# Designing a minibinder against a bacterial acetyltransferase

The target is a ribosomal-protein-alanine N-acetyltransferase from Bacteroidota, possibly a single domain of the full protein.

Target sequence: MNLPPYDKFPEIDSETIILREIQDDDIKDVVEISFYDAMPALTVENAKEMQDRINLDYQNGSSIHWGIANKQTNQIMGTLGYYRGFDHGIGELGCVLKSEFYGKGFMTTAMKLAAEFGINYMVLQK

The site includes a strand running from E92 to L97 and a helical surface bearing M107, T108, M111, A115 and I119. Loops supply F35, Y102, G103 and K126. Nothing here is measured: the complexes are predicted structures, and effects on binding are inferred from how their interfaces score.

Starting binder, 91 residues: LIRIIFYLGGDPEEAYEAIRAVIELYIENEELSERQIRRIYRQLREVRRQLRRADFPFGLITLSIEYNEETGEITLELSIRRFRFRRRRRQ

Computed backbone of the complex, before any changes:
């Protein structure tokens, strides 16, 4: 298996979205969709703390967390990733969209990209 | 045992479409019989019904894929847990 962390954070493109690293400038825009261990963020500070824990999990090889960005505007529309480690080659894939981006196929596109990454790049077990 | 677990916020139909897309990648990467594939799609129809009934904007959705090596049976199990974040403004 080829698991996080990687030398360079993997960005994944499609025609409509980019899965990219979440930057400090993005955090204020994702508070409403920020979760860690199924616990929601209530403030920007809370979301920053969650992002710091997510970044630590990535460095420890137990997660990878992307922003789902619009390819043309770079606007964050949601988040997705693999969480809670990769024991036995199993990935726990999560995805959340901001409500204004529902019903446009973005979740399906993002989930397919991440699943393909898990199968082809991370080489998760069947 | 294969487990696909995700957090979904949004429309039940989009959640179903995302689940189906991931399951179809599983089918493409496994050497499954035509009978096994038909059983998976039958179970996906039930997953869709359960998502429609759940009626929630955010939650934890767990989809487990279980493979019985002795019988060749594949079972999809869906579990849904809702988050309570909108009521925290009163605290």
């Amino acid at each position: 298996m080829n698991l996080p962390p990687y030398d360079k954070f993997p960005e994944i493109d499609s025609e409509t979205i980019i899965l990219r690293e979440i930057q400090d400038d993005d955090i204020k825009d994702v508070v409403e969709i920020s979760f860690y261990d199924a616990m929601p963020a209530l403030t920007v500070e809370n979301a920053k703390e969650m992002q710091d824990r997510i970044n630590l999990d990535y460095q420890n090889g137990s997660s990878i967390h992307w922003g789902i960005a619009n390819k043309q505007t770079n606007q964050i529309m949601g988040t997705l990733g693999y969480y809670r480690g990769f024991d036995h080659g199993i990935g726990e894939l999560g995805c959340v969209l901001k409500s204004e981006f529902y019903g446009k196929g973005f979740m399906t596109t993002a989930m397919k990209l991440a699943a393909e990454f898990g199968i082809n790049y991370m080489v998760l077990q069947k | 045992l294969i487990r696909i677990i995700f957090y979904l916020g949004g429309d039940p139909e989009e959640a179903y479409e995302a689940i189906r897309a991931v399951i179809e990648l599983y089918i493409e990467n496994e050497e499954l019989s035509e009978r096994q594939i038909r059983r998976i799609y039958r179970q996906l129809r039930e997953v869709r019904r359960q998502l429609r009934r759940a009626d929630f904007p955010f939650g934890l959705i767990t989809l487990s894929i279980e493979y019985n090596e002795e019988t060749g049976e594949i079972t999809l199990e869906l579990s849904i847990r809702r988050f309570r974040f909108r009521r925290r403004r009163r605290q």

The binder's first strand pairs with the target strand, making backbone hydrogen bonds from I5 to target L93 and from Y7 to target C95. Its first helix lays A18, V22 and L25 against the target helix. Each mutant is compared with the parent sequence, meaning the best design so far, and all mutations are in the binder.

## E14Q/F83N

What happens when E14 in the first helix loses its charge and F83 in a loop becomes polar?

Result: The pair is predicted to diminish binding, so the parent stays. E14 hydrogen-bonds to the backbone of target G103 and M107, whereas Q14 only packs against target Y102 and M107. N83 gives up the phenylalanine's contacts with target F35 and A38. A carboxylate suits backbone NH groups and an aromatic ring suits a nonpolar patch, so either loss could be responsible.

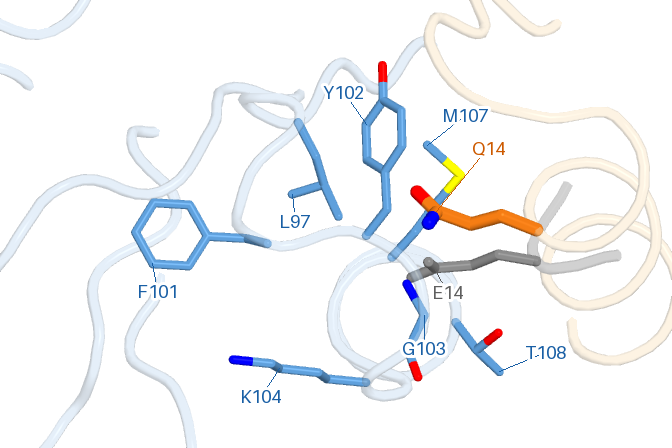
E14Q near target Y102, G103 and M107, with the old side chain gray, the new one orange and target residues blue. In every panel, a dashed line is a polar contact in that particular model; the discussion ignores those that don't recur across predictions.

## L1E/E17Q

How does the design respond to adding a charge at the N-terminus and removing one from the first helix?

Result: This mutant scores below the parent and is dropped. Position 1 only grazes target I90, and as glutamate also K126, while position 17 skims target T108 in both forms. Binder R3 even gains a salt bridge to target E92. The contacts do not explain the decline.

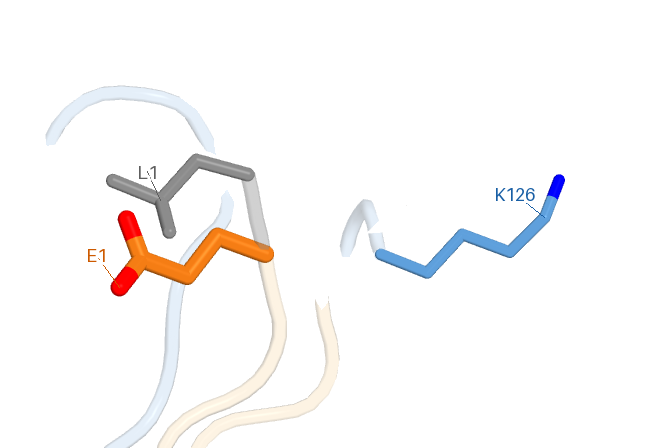
L1E beside target K126.

## L25V

What does shortening a nonpolar side chain in the first helix do?

Result: L25V is predicted to boost binding and becomes the parent. Valine touches the same target residues as leucine: K112, A115 and E116. The pose shifts, however, giving binder L1 a backbone hydrogen bond to target Q125 and bringing I2 against target I119, while A21 leaves target K112 and F83 leaves target F35. The smaller side chain may let the binder settle more favorably.

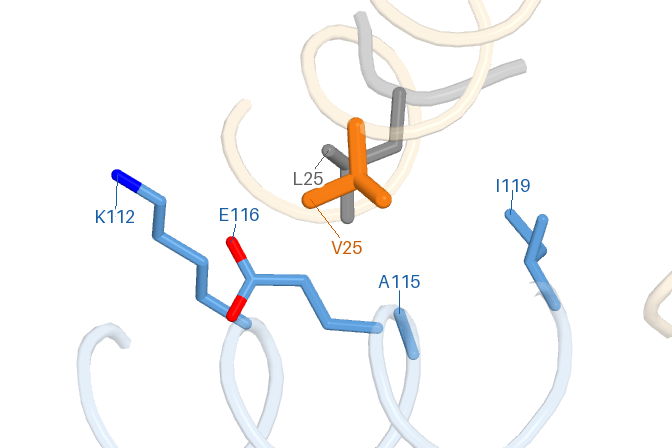
L25V among target K112, A115, E116 and I119.

## Y7L/E14P

How do leucine in the first strand and proline in the first helix fare together?

Result: The modelled interface deteriorates, and neither mutation is kept. In a shifted pose, L7 retains the backbone bond to target C95 and adds contacts with target F35 and V96. P14 loses the glutamate's hydrogen bond to target G103 and its packing on M107. Proline's side chain cannot hydrogen-bond, making it the likelier culprit, though the pair does not isolate it.

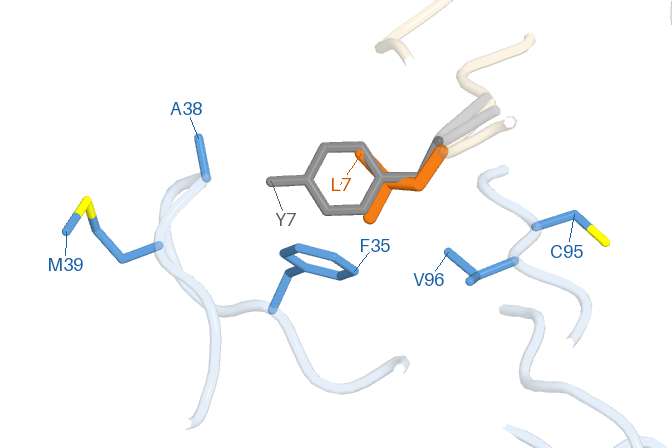
Y7L near target F35, A38, C95 and V96.

## N29L/E30N

What follows from making the end of the first helix nonpolar and neutralizing the next residue?

Result: Predicted binding is essentially unchanged, so the parent stands. L29 rests on target I119 as asparagine did. N30 still touches target K126 but cannot form the glutamate's salt bridge, and binder A18 loses contact with target M111. The salt bridge may be dispensable, or the leucine may offset its loss.

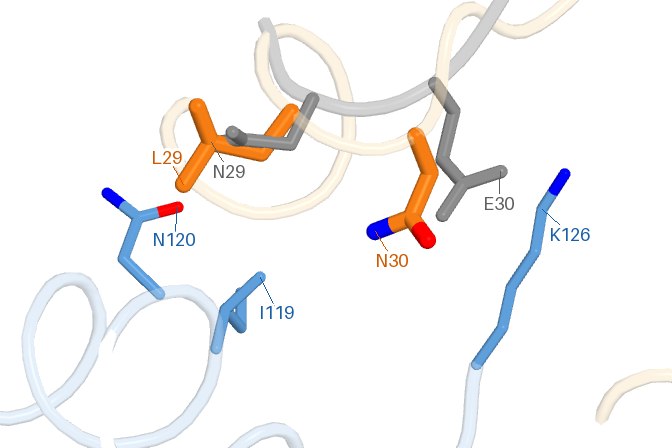
N29L/E30N beside target I119, N120 and K126.

## I5H

What does a polar ring do in place of isoleucine in the first strand?

Result: The mutant scores level with the parent and is not adopted. H5 keeps the backbone bond to target L93 and the contact with E92, then adds packing on target Y83 and hydrogen bonds to Y83 and E92. New polar bonds may only repay the cost of displacing water.

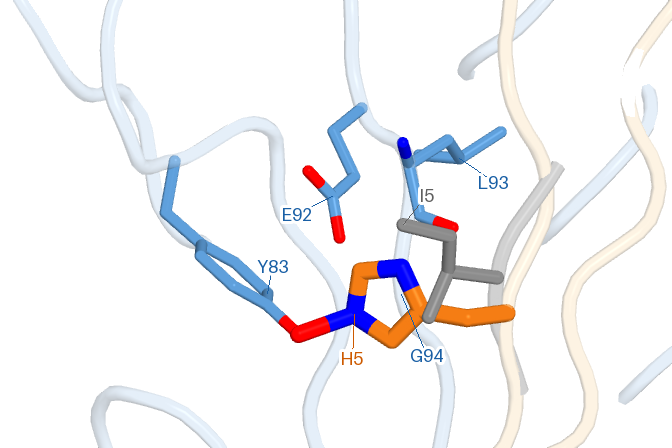
I5H near target Y83, E92 and L93.

## I4V/Y7L

How does the first strand respond to smaller side chains at two positions?

Result: The modelled interface improves, and both mutations enter the parent. The pose shifts, and V4 packs on target M111, which isoleucine only brushed. Position 7 loses its backbone bond to target C95 and has no consistent contact, while binder L8 moves from target M107 to F35 and V96. This suggests that the strand has slid along its partner. Y7L has now appeared in both a gain and a loss, so it cannot be credited alone.

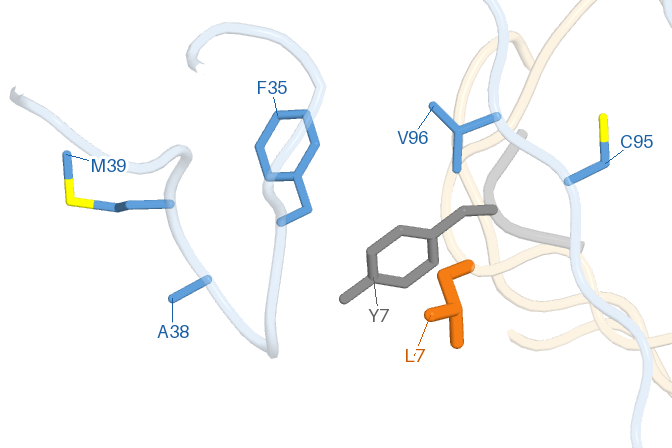
Y7L with target F35, A38, C95 and V96.

## R88F

What is the effect of an aromatic residue in the C-terminal loop?

Result: Predicted binding stays about the same, and R88 remains. Arginine has no stable target contact, and phenylalanine merely grazes target P40. Elsewhere, binder V4 loses its contact with target M111, and E14 loses hydrogen bonds to target F106 and M107. The ring seems too peripheral to help.

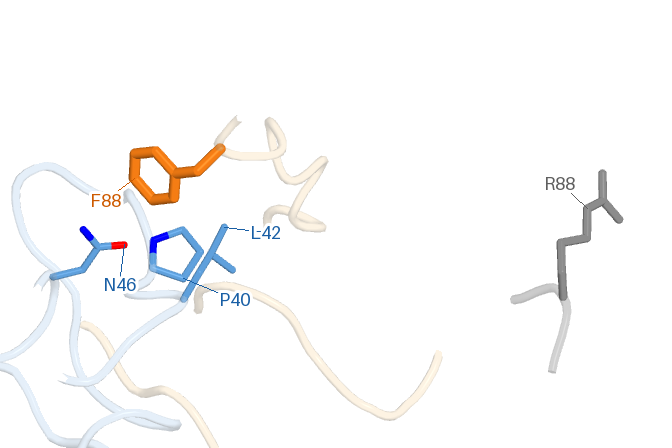
R88F near target P40, L42 and N46, with the old binder laid onto the new pose.

## F6L/G10I

What happens with leucine in the first strand and isoleucine in the following loop?

Result: The two designs score alike, leaving the parent in place. F6 hardly reaches target C95, whereas L6 makes backbone bonds to target L93 and C95. I10 packs on target Y102 and M107, where glycine only skimmed Y102. Binder V4 loses target M111, which might cancel these gains.

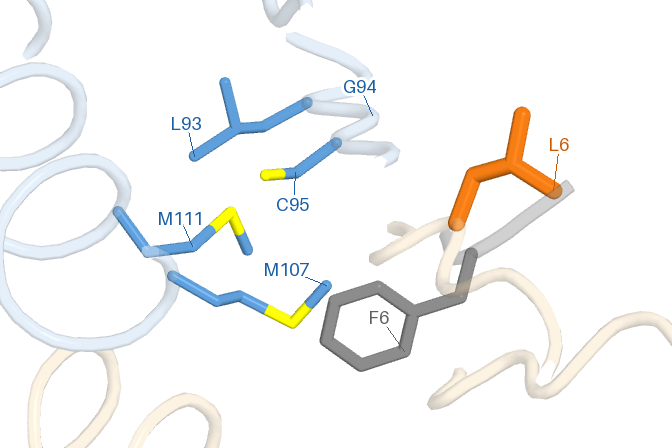
F6L among target L93, C95, M107 and M111.

## V4I/V25L

What comes of restoring the starting residues at positions 4 and 25?

Result: The reversal is predicted to diminish binding, so both valines stay. I4 loses the packing on target M111 and only brushes L93. L25 keeps target A115 and E116 but loses I119, although binder A21 regains target K112. Together with the earlier L25V gain, this suggests that compact side chains fit this surface better.

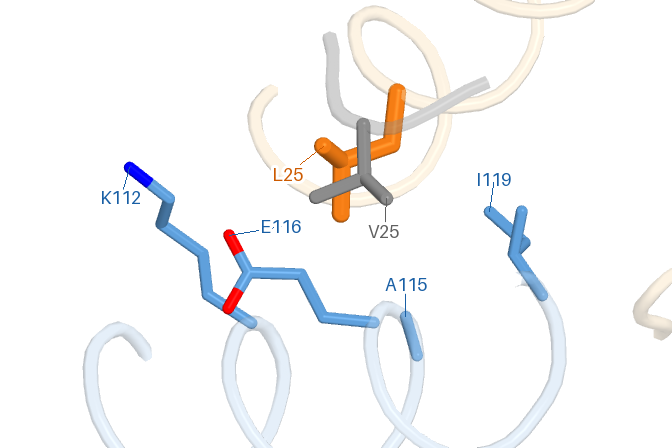
V25L among target K112, A115, E116 and I119.

## I2P/R90F

How do proline near the N-terminus and phenylalanine near the C-terminus affect the complex?

Result: This mutant scores above the parent and replaces it. I2 packs on target Y82, L93, A115 and I119, yet P2 only grazes G91. Position 90 has no lasting contact in either form. The strand pairing changes: binder L1 loses backbone bonds to target G91 and Q125, and the bond from R3 to target L93 gives way to bonds from V4 and F6. Proline lacks a backbone NH and may encourage this alignment, but R90F could also contribute.

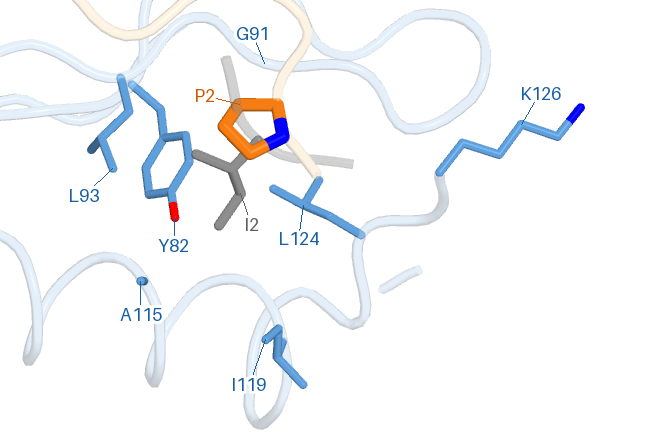
I2P near target Y82, G91, L93, A115 and I119.

## G10E

What does an acidic side chain do in the loop after the first strand?

Result: The modelled interface is no better or worse, so G10 is retained. E10 packs on target Y102, which glycine only skims, and binder E14 gains contact with target G105. As with G10I, reaching Y102 from here brings no evident benefit.

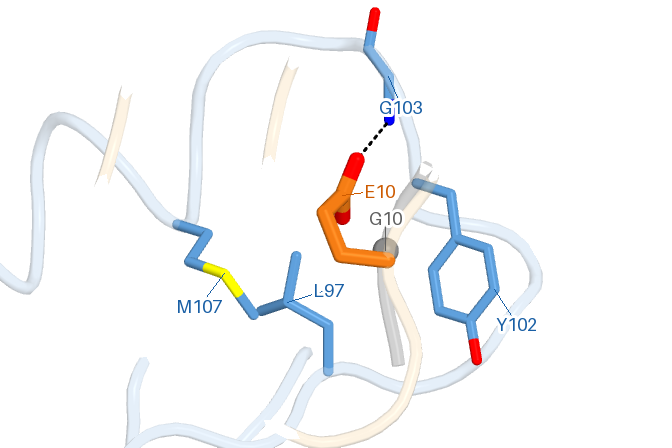
G10E near target L97, Y102, G103 and M107.

## L1H/R3T

How does the N-terminal loop take histidine and threonine together?

Result: The modelled interface deteriorates sharply, and the parent is kept. H1 packs on target I90 and K126 but lacks leucine's backbone bond to K126. T3 loses both the arginine's packing on target I90 and its backbone bond to G91. Binder V22 also leaves target L93. The end of the paired segment probably loosens, with either mutation a possible cause.

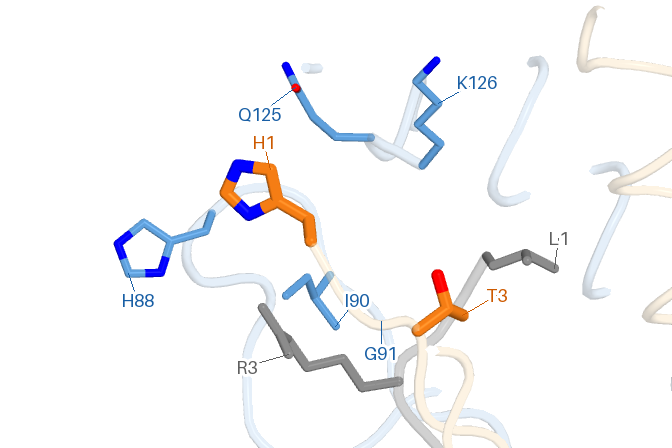
L1H/R3T beside target I90, G91, Q125 and K126.

## R3W

What happens when position 3 alone becomes a large aromatic residue?

Result: R3W scores below the parent and is discarded. Tryptophan preserves the packing on target I90 and the backbone bond to G91, and binder F6 gains target E92. In the helix, though, V22 loses target L93 and Y26 loses target I119. The rigid ring may disturb how the helix sits, and it cannot complement the nearby acidic target E92 as arginine can.

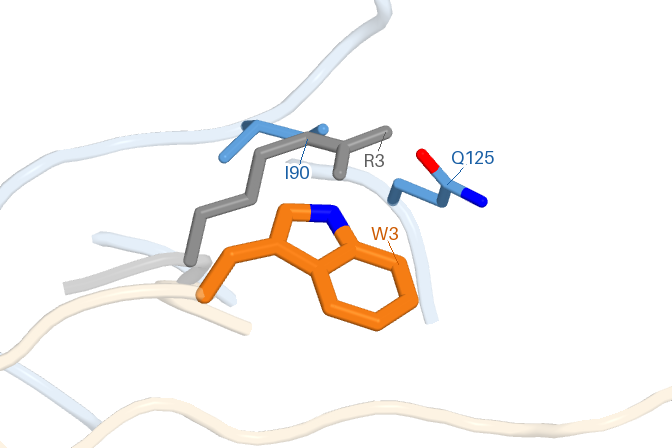
R3W beside target I90 and Q125.

## L8R/Y67T

What is the effect of arginine in the first strand combined with threonine in the second?

Result: The pair is predicted to boost binding, and both mutations carry forward. R8 does what leucine did, packing on target F35 and V96 and making backbone bonds to C95 and L97. Arginine's long hydrocarbon stem can serve as a packing surface. Position 67 has no consistent target contact in either form, so the contacts leave the gain unexplained.

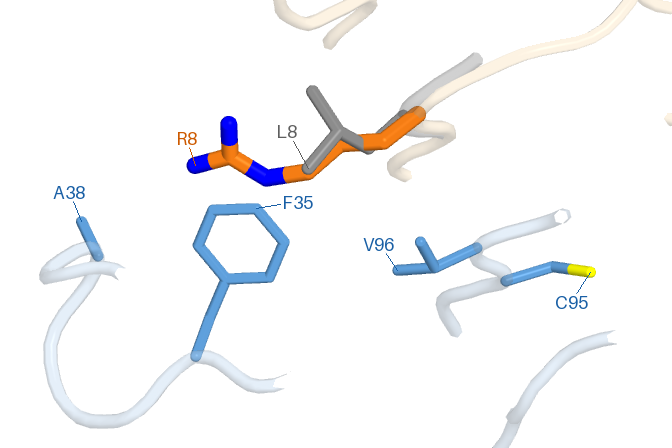
L8R near target F35, A38, C95 and V96.

## L7F

How does an aromatic ring fare at position 7 in the first strand?

Result: Predicted binding diminishes, so leucine stays. In this parent, L7 lies against target M107 and M111. F7 keeps both and adds target C95, but binder R3 loses its hydrogen bond to the backbone of target I90. The bulkier ring may crowd the space and nudge the strand.

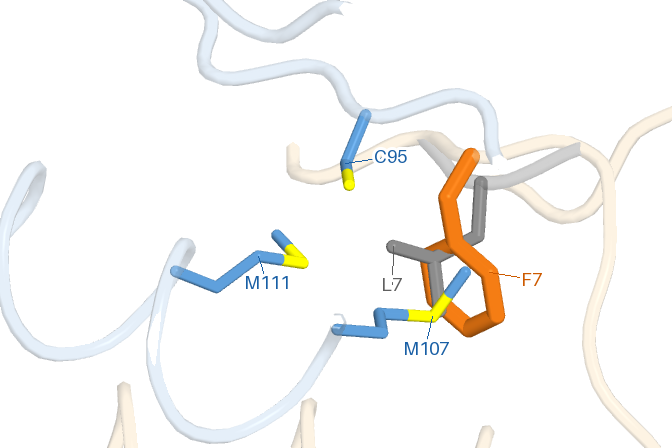
L7F among target C95, M107 and M111.

## I5H

What does histidine at position 5 do in the current parent?

Result: The mutant scores far below the parent and is rejected. I5 only brushes target L93 and M111, whereas H5 packs on target E92 and makes a backbone bond to L93. The pose shifts, binder V4 loses those same two interactions, and R3 loses its hydrogen bond to target I90. Histidine appears to pull the strand out of alignment. That would fit its earlier neutral outcome, when position 5 already faced target E92.

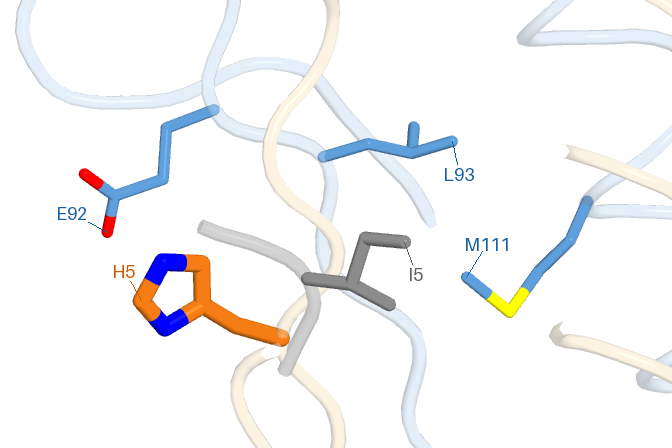
I5H near target E92, L93 and M111.

## What the predictions favor

The best design carries I2P/I4V/Y7L/L8R/L25V/Y67T/R90F. It scores far above the starting binder, and its interface is predicted with confidence.

Final binder: LPRVIFLRGGDPEEAYEAIRAVIEVYIENEELSERQIRRIYRQLREVRRQLRRADFPFGLITLSIETNEETGEITLELSIRRFRFRRRRFQ

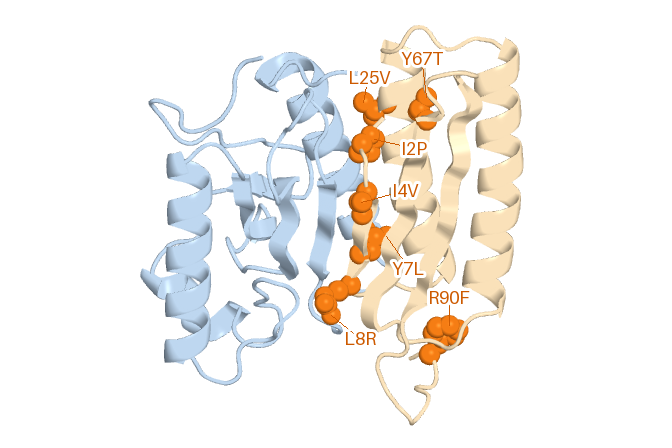
The final complex, with the target pale blue, the binder pale orange and side chains that differ from the start as orange spheres.

The predictions favor a binder strand paired along target G91 to L97, held by backbone bonds from R3, V4, F6 and R8. Arginine suits position 3, where it forms a salt bridge with target E92. Position 4 does well with a compact valine, and position 5 with a nonpolar residue in this alignment. F6 covers target Y83, L93 and G94, and leucine at position 7 fits against target M107 and M111. At position 8, both leucine and arginine can cover target F35 and V96.

Alongside the strand, the models favor a helix with small nonpolar residues, A18, V22 and V25, facing the target surface from M107 to E116. Y26 and N29 rest on target I119. Glutamate at position 14 hydrogen-bonds to the target backbone around G103 to M107, and both mutants that replace it score lower, though each carries a second mutation.

The predictions argue against extra bulk at positions 7 and 25, against replacing R3, and against histidine at position 5 in the final alignment. Added contacts at positions 10 and 88 bring no evident gain. For this target, the fit of the strand and helix together appears to matter more than any extra contact.